Scientist: What surface does the binder cover on this target, a TetR-like C-terminal domain-containing protein from Alicyclobacillus?

Colleague: A largely hydrophobic stretch of helices and loops, plus the N-terminal tail. Every structure here is computed, and each binding change comes from how a structure prediction model rates the variant's interface, not from measurement.

Scientist: The target sequence is MVSDYVPDTGDLRSDVLALLRHVSQRVQAIGMSTLHGLMAEYLDDVPVSAYLYIRQVSMETMMTILKRAAARGEVRVDHITPRMASLLMDLVRHELFFTNLELPEEAIVEIVDDIFLLLVRLRG

The starting minibinder is MEAATKVAERIVERLEENNDDGLKYTYRVKRVNDDDDDDNLSIYLIYVFVSNGDVLIFLVIIVDDDDEEKPVVFLAVGDDDPDDGKVFVFAA

Co-folded model of the target and the binder:
């Protein structure tokens, strides 16, 4: 299965931070000019079938992280909707597309601590 | 495979256009066998190896629609091993 890289550090915060820091490092290595050029060339008018495939495989990773956290008693995964599970990466995409920034550490910590963890811990 | 190879060459070309440091790039294309494959989707991973030790990973979906193959490229992160490495793909 594609999209089977799933951080497993022993706690939810560390898992999602590891994921986002890895994304940030990859974006920095690609470079924002190159990234935006590839997006303009290859992500214009994406067919629905390709979009649905990517959403599904990304969701499976996020649910794996959340299920492990639930097994440790950190959240109640049965109260987490697909939209809540997708929120982390939705915010990352917004940061990359709209701010023209390389996903700085400060943004990563805000997204994780002040938004995502508050949301999933309140529902679980 | 040929469409995915052309995408890999295009990715390297764009990297070289913004390459003030004289880095060198090679690539590998890997076909993905996925139980959820649609009949009109062909899925590949592209690993780009950078001379500074970095490995960049892209997922390419070739959509076959009405006599035209359309490539769509997404970013991935994960293990650097193209043979057995794990990846996470995120929608752009």
């Amino acid at each position: 299965m594609v999209s089977d890289y799933v951080p497993d550090t022993g706690d939810l915060r560390s898992d999602v931070l590891a994921l986002l820091r890895h994304v940030s490092q990859r974006v920095q290595a690609i470079g924002m000019s190159t990234l935006h050029g590839l997006m303009a060339e290859y992500l214009d008018d994406v067919p629905v079938s390709a979009y649905l495939y990517i959403r599904q495989v990304s969701m499976e990773t996020m649910m794996t992280i959340l299920k492990r956290a639930a097994a440790r008693g950190e959240v109640r995964v049965d109260h987490i909707t697909p939209r809540m599970a997708s929120l982390l990466m939705d915010l990352v995409r917004h940061e990359l597309f709209f701010t023209n920034l390389e996903l700085p550490e400060e943004a990563i910590v805000e997204i994780v601590d002040d938004i995502f963890l508050l949301l999933v811990r309140l529902r679980g | 495979m040929e469409a995915a190879t052309k995408v890999a060459e295009r990715i390297v070309e764009r990297l070289e256009e913004n390459n003030d440091d004289g880095l060198k790039y090679t690539y590998r294309v890997k076909r993905v066998n996925d139980d959820d494959d649609d009949d009109n989707l062909s899925i590949y991973l592209i690993y780009v190896f950078v001379s500074n030790g970095d490995v960049l990973i892209f997922l390419v979906i070739i959509v076959d629609d009405d006599d035209e193959e359309k490539p769509v490229v997404f970013l991935a992160v994960g293990d650097d091993d193209p043979d057995d490495g794990k990846v996470f793909v995120f929608a752009a």

Each round makes swaps in the parent sequence, the best binder so far. What comes of N18→D and V77→I?

Colleague: Predicted stability is about the same. In helix 1, D18 preserves the hydrogen bond to target T34, while I77 in strand 4 adds target Y5 to valine's contacts. Backbone hydrogen bonds disappear elsewhere, perhaps offsetting that.

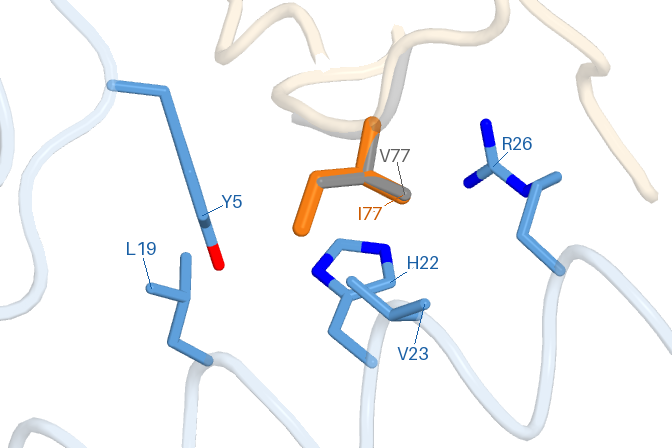
V77→I near target Y5, H22, V23 and R26, with the old side chain gray, the new one orange and target residues blue. In every panel, a dashed line is a polar contact in that particular model; a bond that most other predictions lack is treated as absent in the text.

Scientist: What about V63→W and G78→L?

Colleague: They are predicted to destabilize the complex. The added bulk finds no new partners: W63 in strand 3 still meets target P47, and L78, like glycine, only grazes the target.

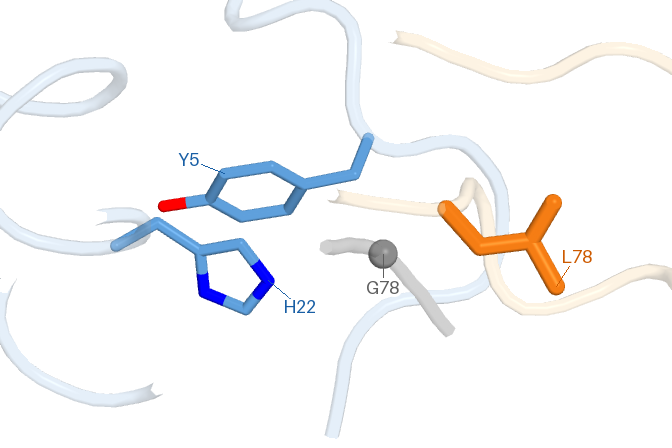
G78→L near target Y5 and H22.

Scientist: And I11→F, I43→E and F88→L?

Colleague: The model predicts destabilization. F11 adds target Y42 and E43 hydrogen-bonds to target Y53, but in strand 5, L88 loses target S58 and M89. Leucine may underfill the space the ring occupies.

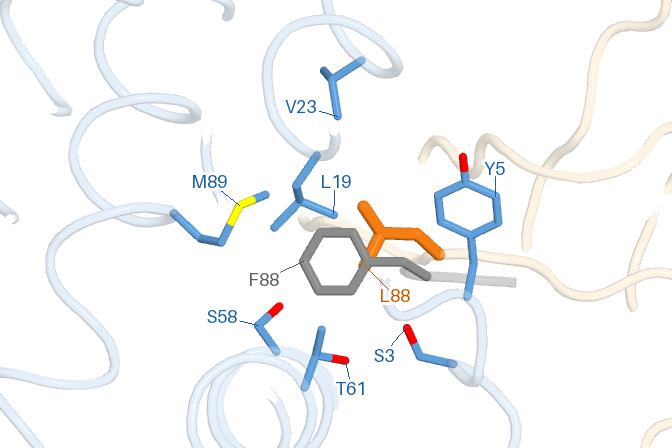
F88→L among target Y5, L19, S58, T61 and M89.

Scientist: Round four has L15→S, F74→Y and K86→R.

Colleague: These are predicted to destabilize the complex greatly, leaving no reliable binding arrangement. In the parent sequence, L15 rests on target T34, F74 on target L43 and I54, and K86 on the target's tail. Without trustworthy new contacts, I can't single out a cause.

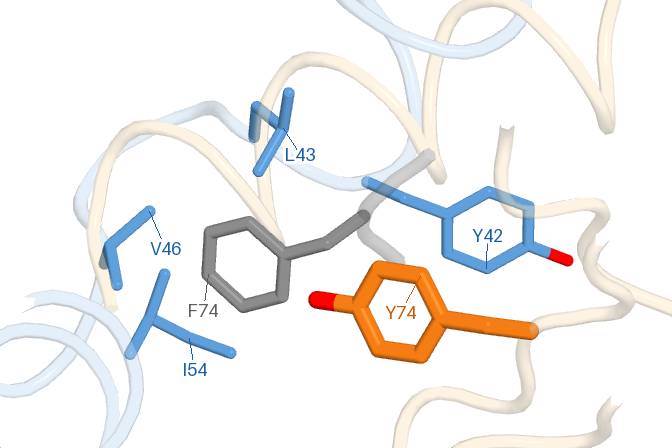
F74→Y, laid onto the earlier design's pose, near target Y42, L43, V46 and I54.

Scientist: How do I61→K, L75→S and A92→L fare?

Colleague: Severe destabilization is predicted, again with an uncertain placement. I61 normally meets target A50, Y53 and I54, L75 meets target L35, and A92 meets target L43. Charged or polar replacements may suit those oily surfaces poorly.

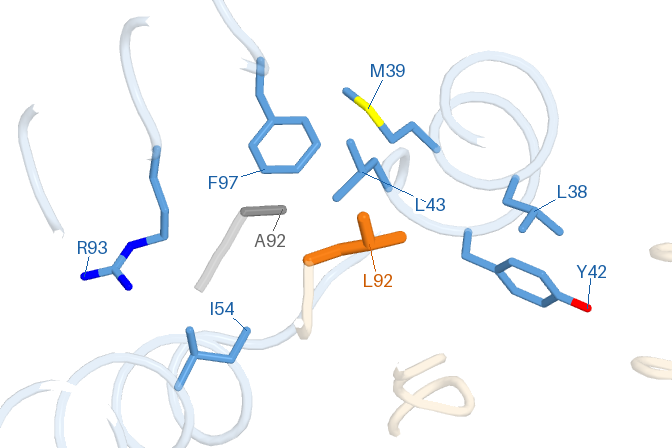
A92→L near target M39, L43, I54 and F97.

Scientist: Next are R14→L and K86→A.

Colleague: Predicted stability hardly moves. L14 keeps target G37 and L38 but gives up arginine's salt bridge to target E41, so that bridge seems dispensable here. In its loop, A86 stays against the target's tail.

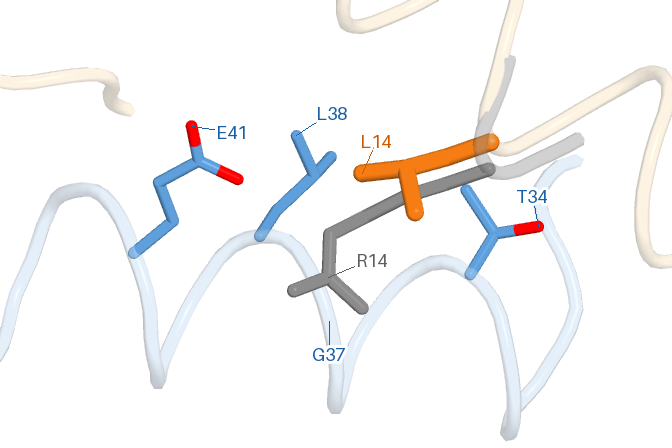
R14→L near target T34, G37, L38 and E41.

Scientist: What of I57→Q, F74→K and V87→N?

Colleague: The complex is predicted to be about as stable as before. Q57 remains peripheral, and K74 loses target L43 but retains I54, plausibly through its hydrocarbon stem. N87 lets go of the target's tail, backbone hydrogen bonds included, though new contacts from binder F88 and V89 may compensate.

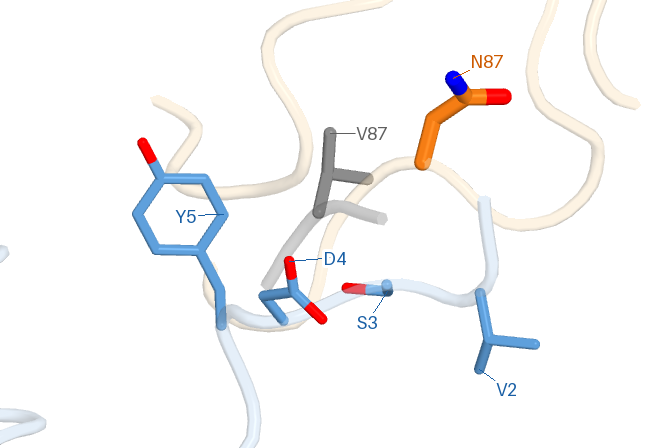
V87→N beside target V2, S3, D4 and Y5.

Scientist: Round eight pairs F74→Y with L75→P.

Colleague: That pair is predicted to stabilize the complex and becomes the parent sequence. Both strand 4 positions keep their partners: target L43 and I54 for Y74, target L35 for P75. Elsewhere, binder F90 gains target R26 and V27. Proline's constrained backbone might reposition its neighbors, but neither swap is isolated.

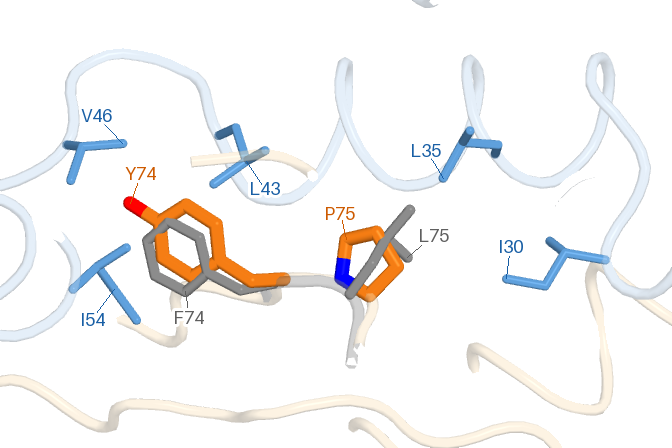
F74→Y and L75→P near target L35, L43, V46 and I54.

Scientist: From there, L59→E, I61→P and V72→S?

Colleague: The prediction is a strongly destabilized complex with no dependable geometry. L59, I61 and V72 normally touch target I54, A50 and V46, respectively. Putting a carboxylate or hydroxyl against such nonpolar residues could be costly.

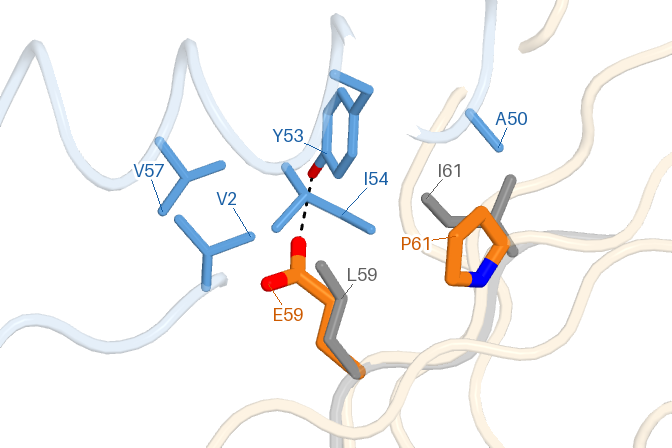
I61→P and L59→E near target A50, Y53, I54 and V57.

Scientist: How about R14→V, P71→D and F88→Y?

Colleague: They are predicted to destabilize it sharply. V14 loses the salt bridge to target E41, although round six tolerated that, and D71 stays against target Y42. Y88 keeps target Y5 but loses L19, V23, T61 and M89, suggesting that this pocket accommodates the added hydroxyl poorly.

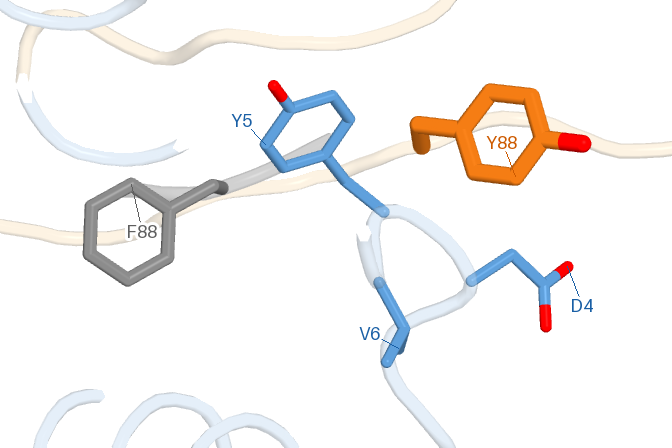
F88→Y, with the old binder laid onto the new pose, near target D4, Y5 and V6.

Scientist: And F58→L with F90→L?

Colleague: Predicted stability falls. In strand 3, L58 loses target I30 and scarcely reaches L38. In the terminal loop, L90 keeps target V23 and gains a backbone hydrogen bond to R93, but loses R26, V27 and L96. The broader rings probably cover these surfaces better.

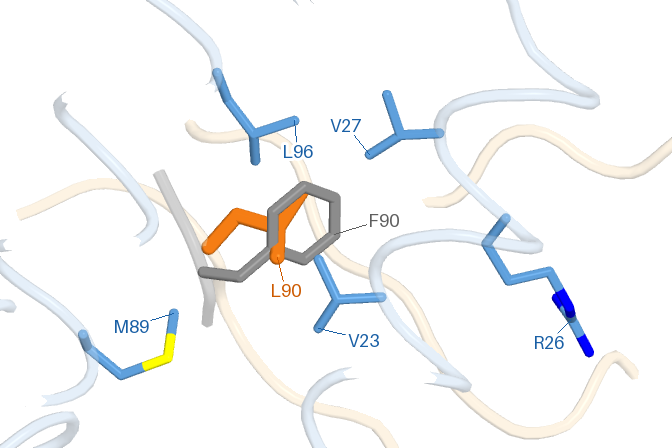
F90→L among target V23, R26, V27 and L96.

Scientist: Round twelve is L59→R and A91→R.

Colleague: Together they are predicted to destabilize the complex heavily. R59 gives up leucine's contact with target I54, and R91 finds no lasting partner where alanine brushed target R93. Charge may be unwelcome near these hydrophobic surfaces.

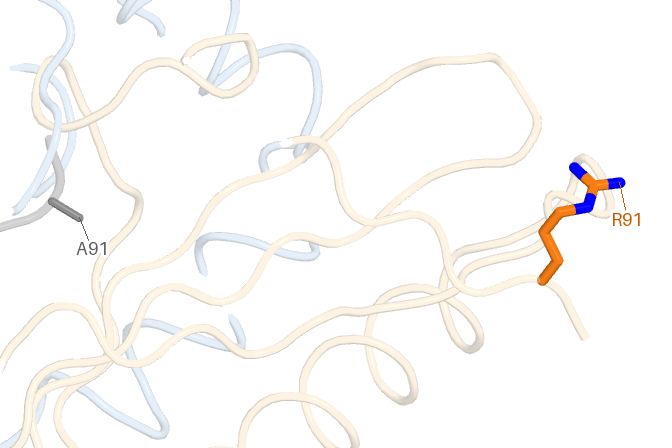
A91→R, with the old binder laid onto the new pose and no target residue close enough to draw.

Scientist: What happens with L15→A, L41→F and Y74→R?

Colleague: Predicted destabilization is large, and the model can't place the binder reliably. The original residues meet target T34, S49, and L43 and I54, respectively. Shrinking L15 also featured in round four, which is suggestive but inconclusive.

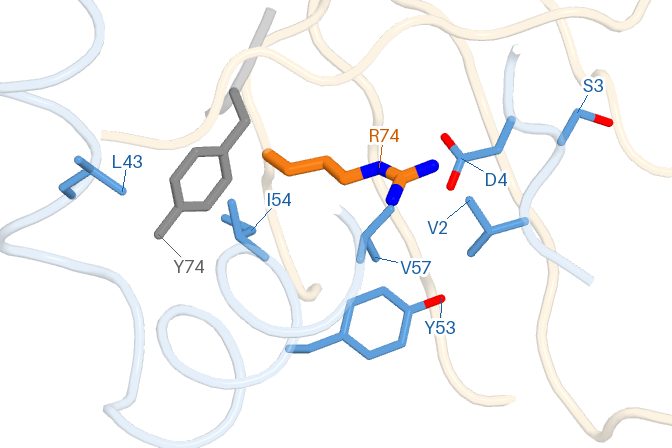
Y74→R near target L43, Y53, I54 and V57.

Scientist: And Y74→I with D80→Y?

Colleague: They leave predicted stability essentially unchanged. I74 keeps target L43 and I54, so a ring seems optional there. Y80 forfeits a loop salt bridge to target R26, while small contacts appear elsewhere.

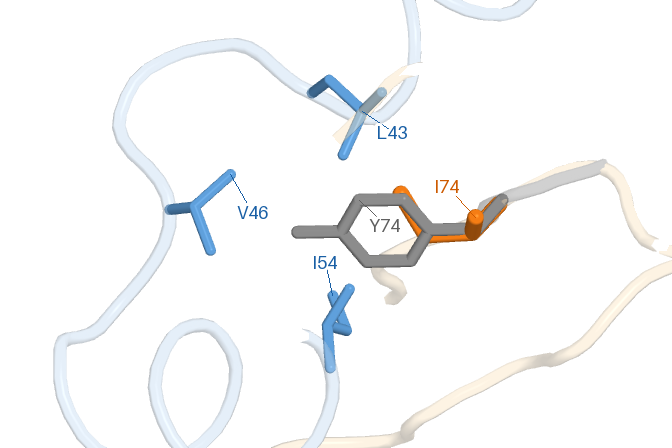
Y74→I near target L43, V46 and I54.

Scientist: What do I61→P, V89→P and A91→L do?

Colleague: They are predicted to stabilize the complex, and all carry forward. P61 loses target Y53 but keeps A50 and I54, and P89 adds target V57 alongside I54. Where alanine only skimmed the surface, L91 reaches target L35, M39 and F97. Filling that hydrophobic patch is a plausible reason, though the swaps share the credit.

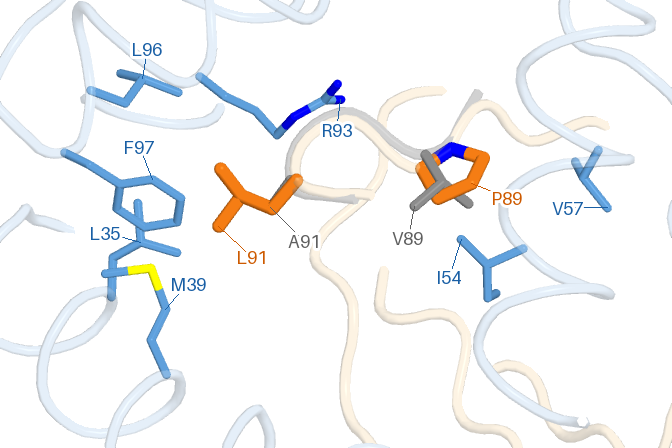
A91→L and V89→P near target L35, M39, I54, V57 and F97.

Scientist: Then R10→L, Y74→F and F88→D?

Colleague: A steep loss of stability is predicted. L10 drops the salt bridge to target E41, while F74 keeps tyrosine's partners. D88 hydrogen-bonds to target S58 but loses L19 and M89, and burying its charge is probably expensive.

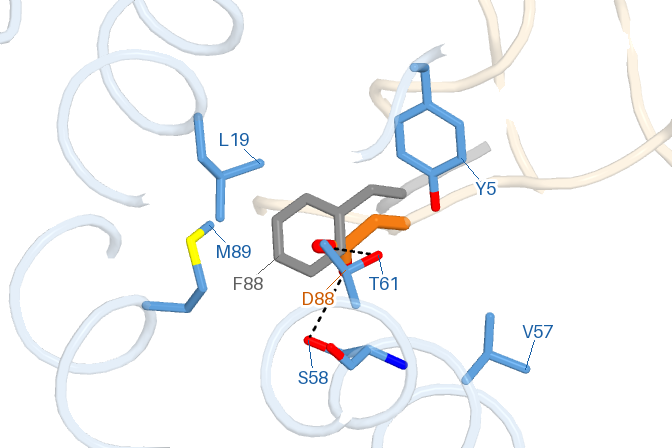
F88→D among target Y5, L19, S58, T61 and M89.

Scientist: Which design comes out best?

Colleague: Round fifteen's, which is predicted to form a more stable complex than the start, with a confidently modelled interface. It carries I61→P, F74→Y, L75→P, V89→P and A91→L.

Its sequence is MEAATKVAERIVERLEENNDDGLKYTYRVKRVNDDDDDDNLSIYLIYVFVSNGDVLIFLVPIVDDDDEEKPVVYPAVGDDDPDDGKVFPFLA

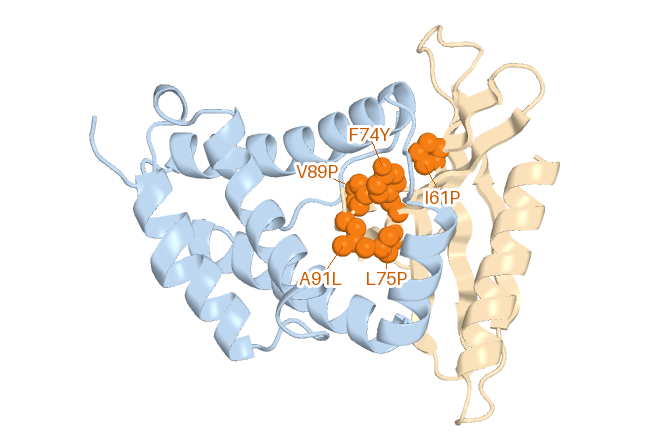
The whole final complex, with the target pale blue, the binder pale orange and side chains that differ from the start as orange spheres.

Scientist: So what does this target want from a binder?

Colleague: The predictions favor broad hydrophobic coverage, bearing in mind that swaps always come in groups. On the binder, they favor phenylalanine at 88 against target Y5, L19 and M89, at 58 against target I30 and L38, and at 90 against target V23, V27 and L96. Leucine suits 91, facing target L35, M39 and F97, and is worth retaining at 15 and 59. Proline fits at 61, 75 and 89 in the combinations that carry forward, and position 74 accepts several side chains able to reach target I54.

Among the salt bridges, those from binder R14 and D80 look expendable, while the one from R10 is safer kept. The predictions argue against bulk that gains no contact, smaller residues in place of those phenylalanines, a polar group at 88, and charge at 59, 61 or 91.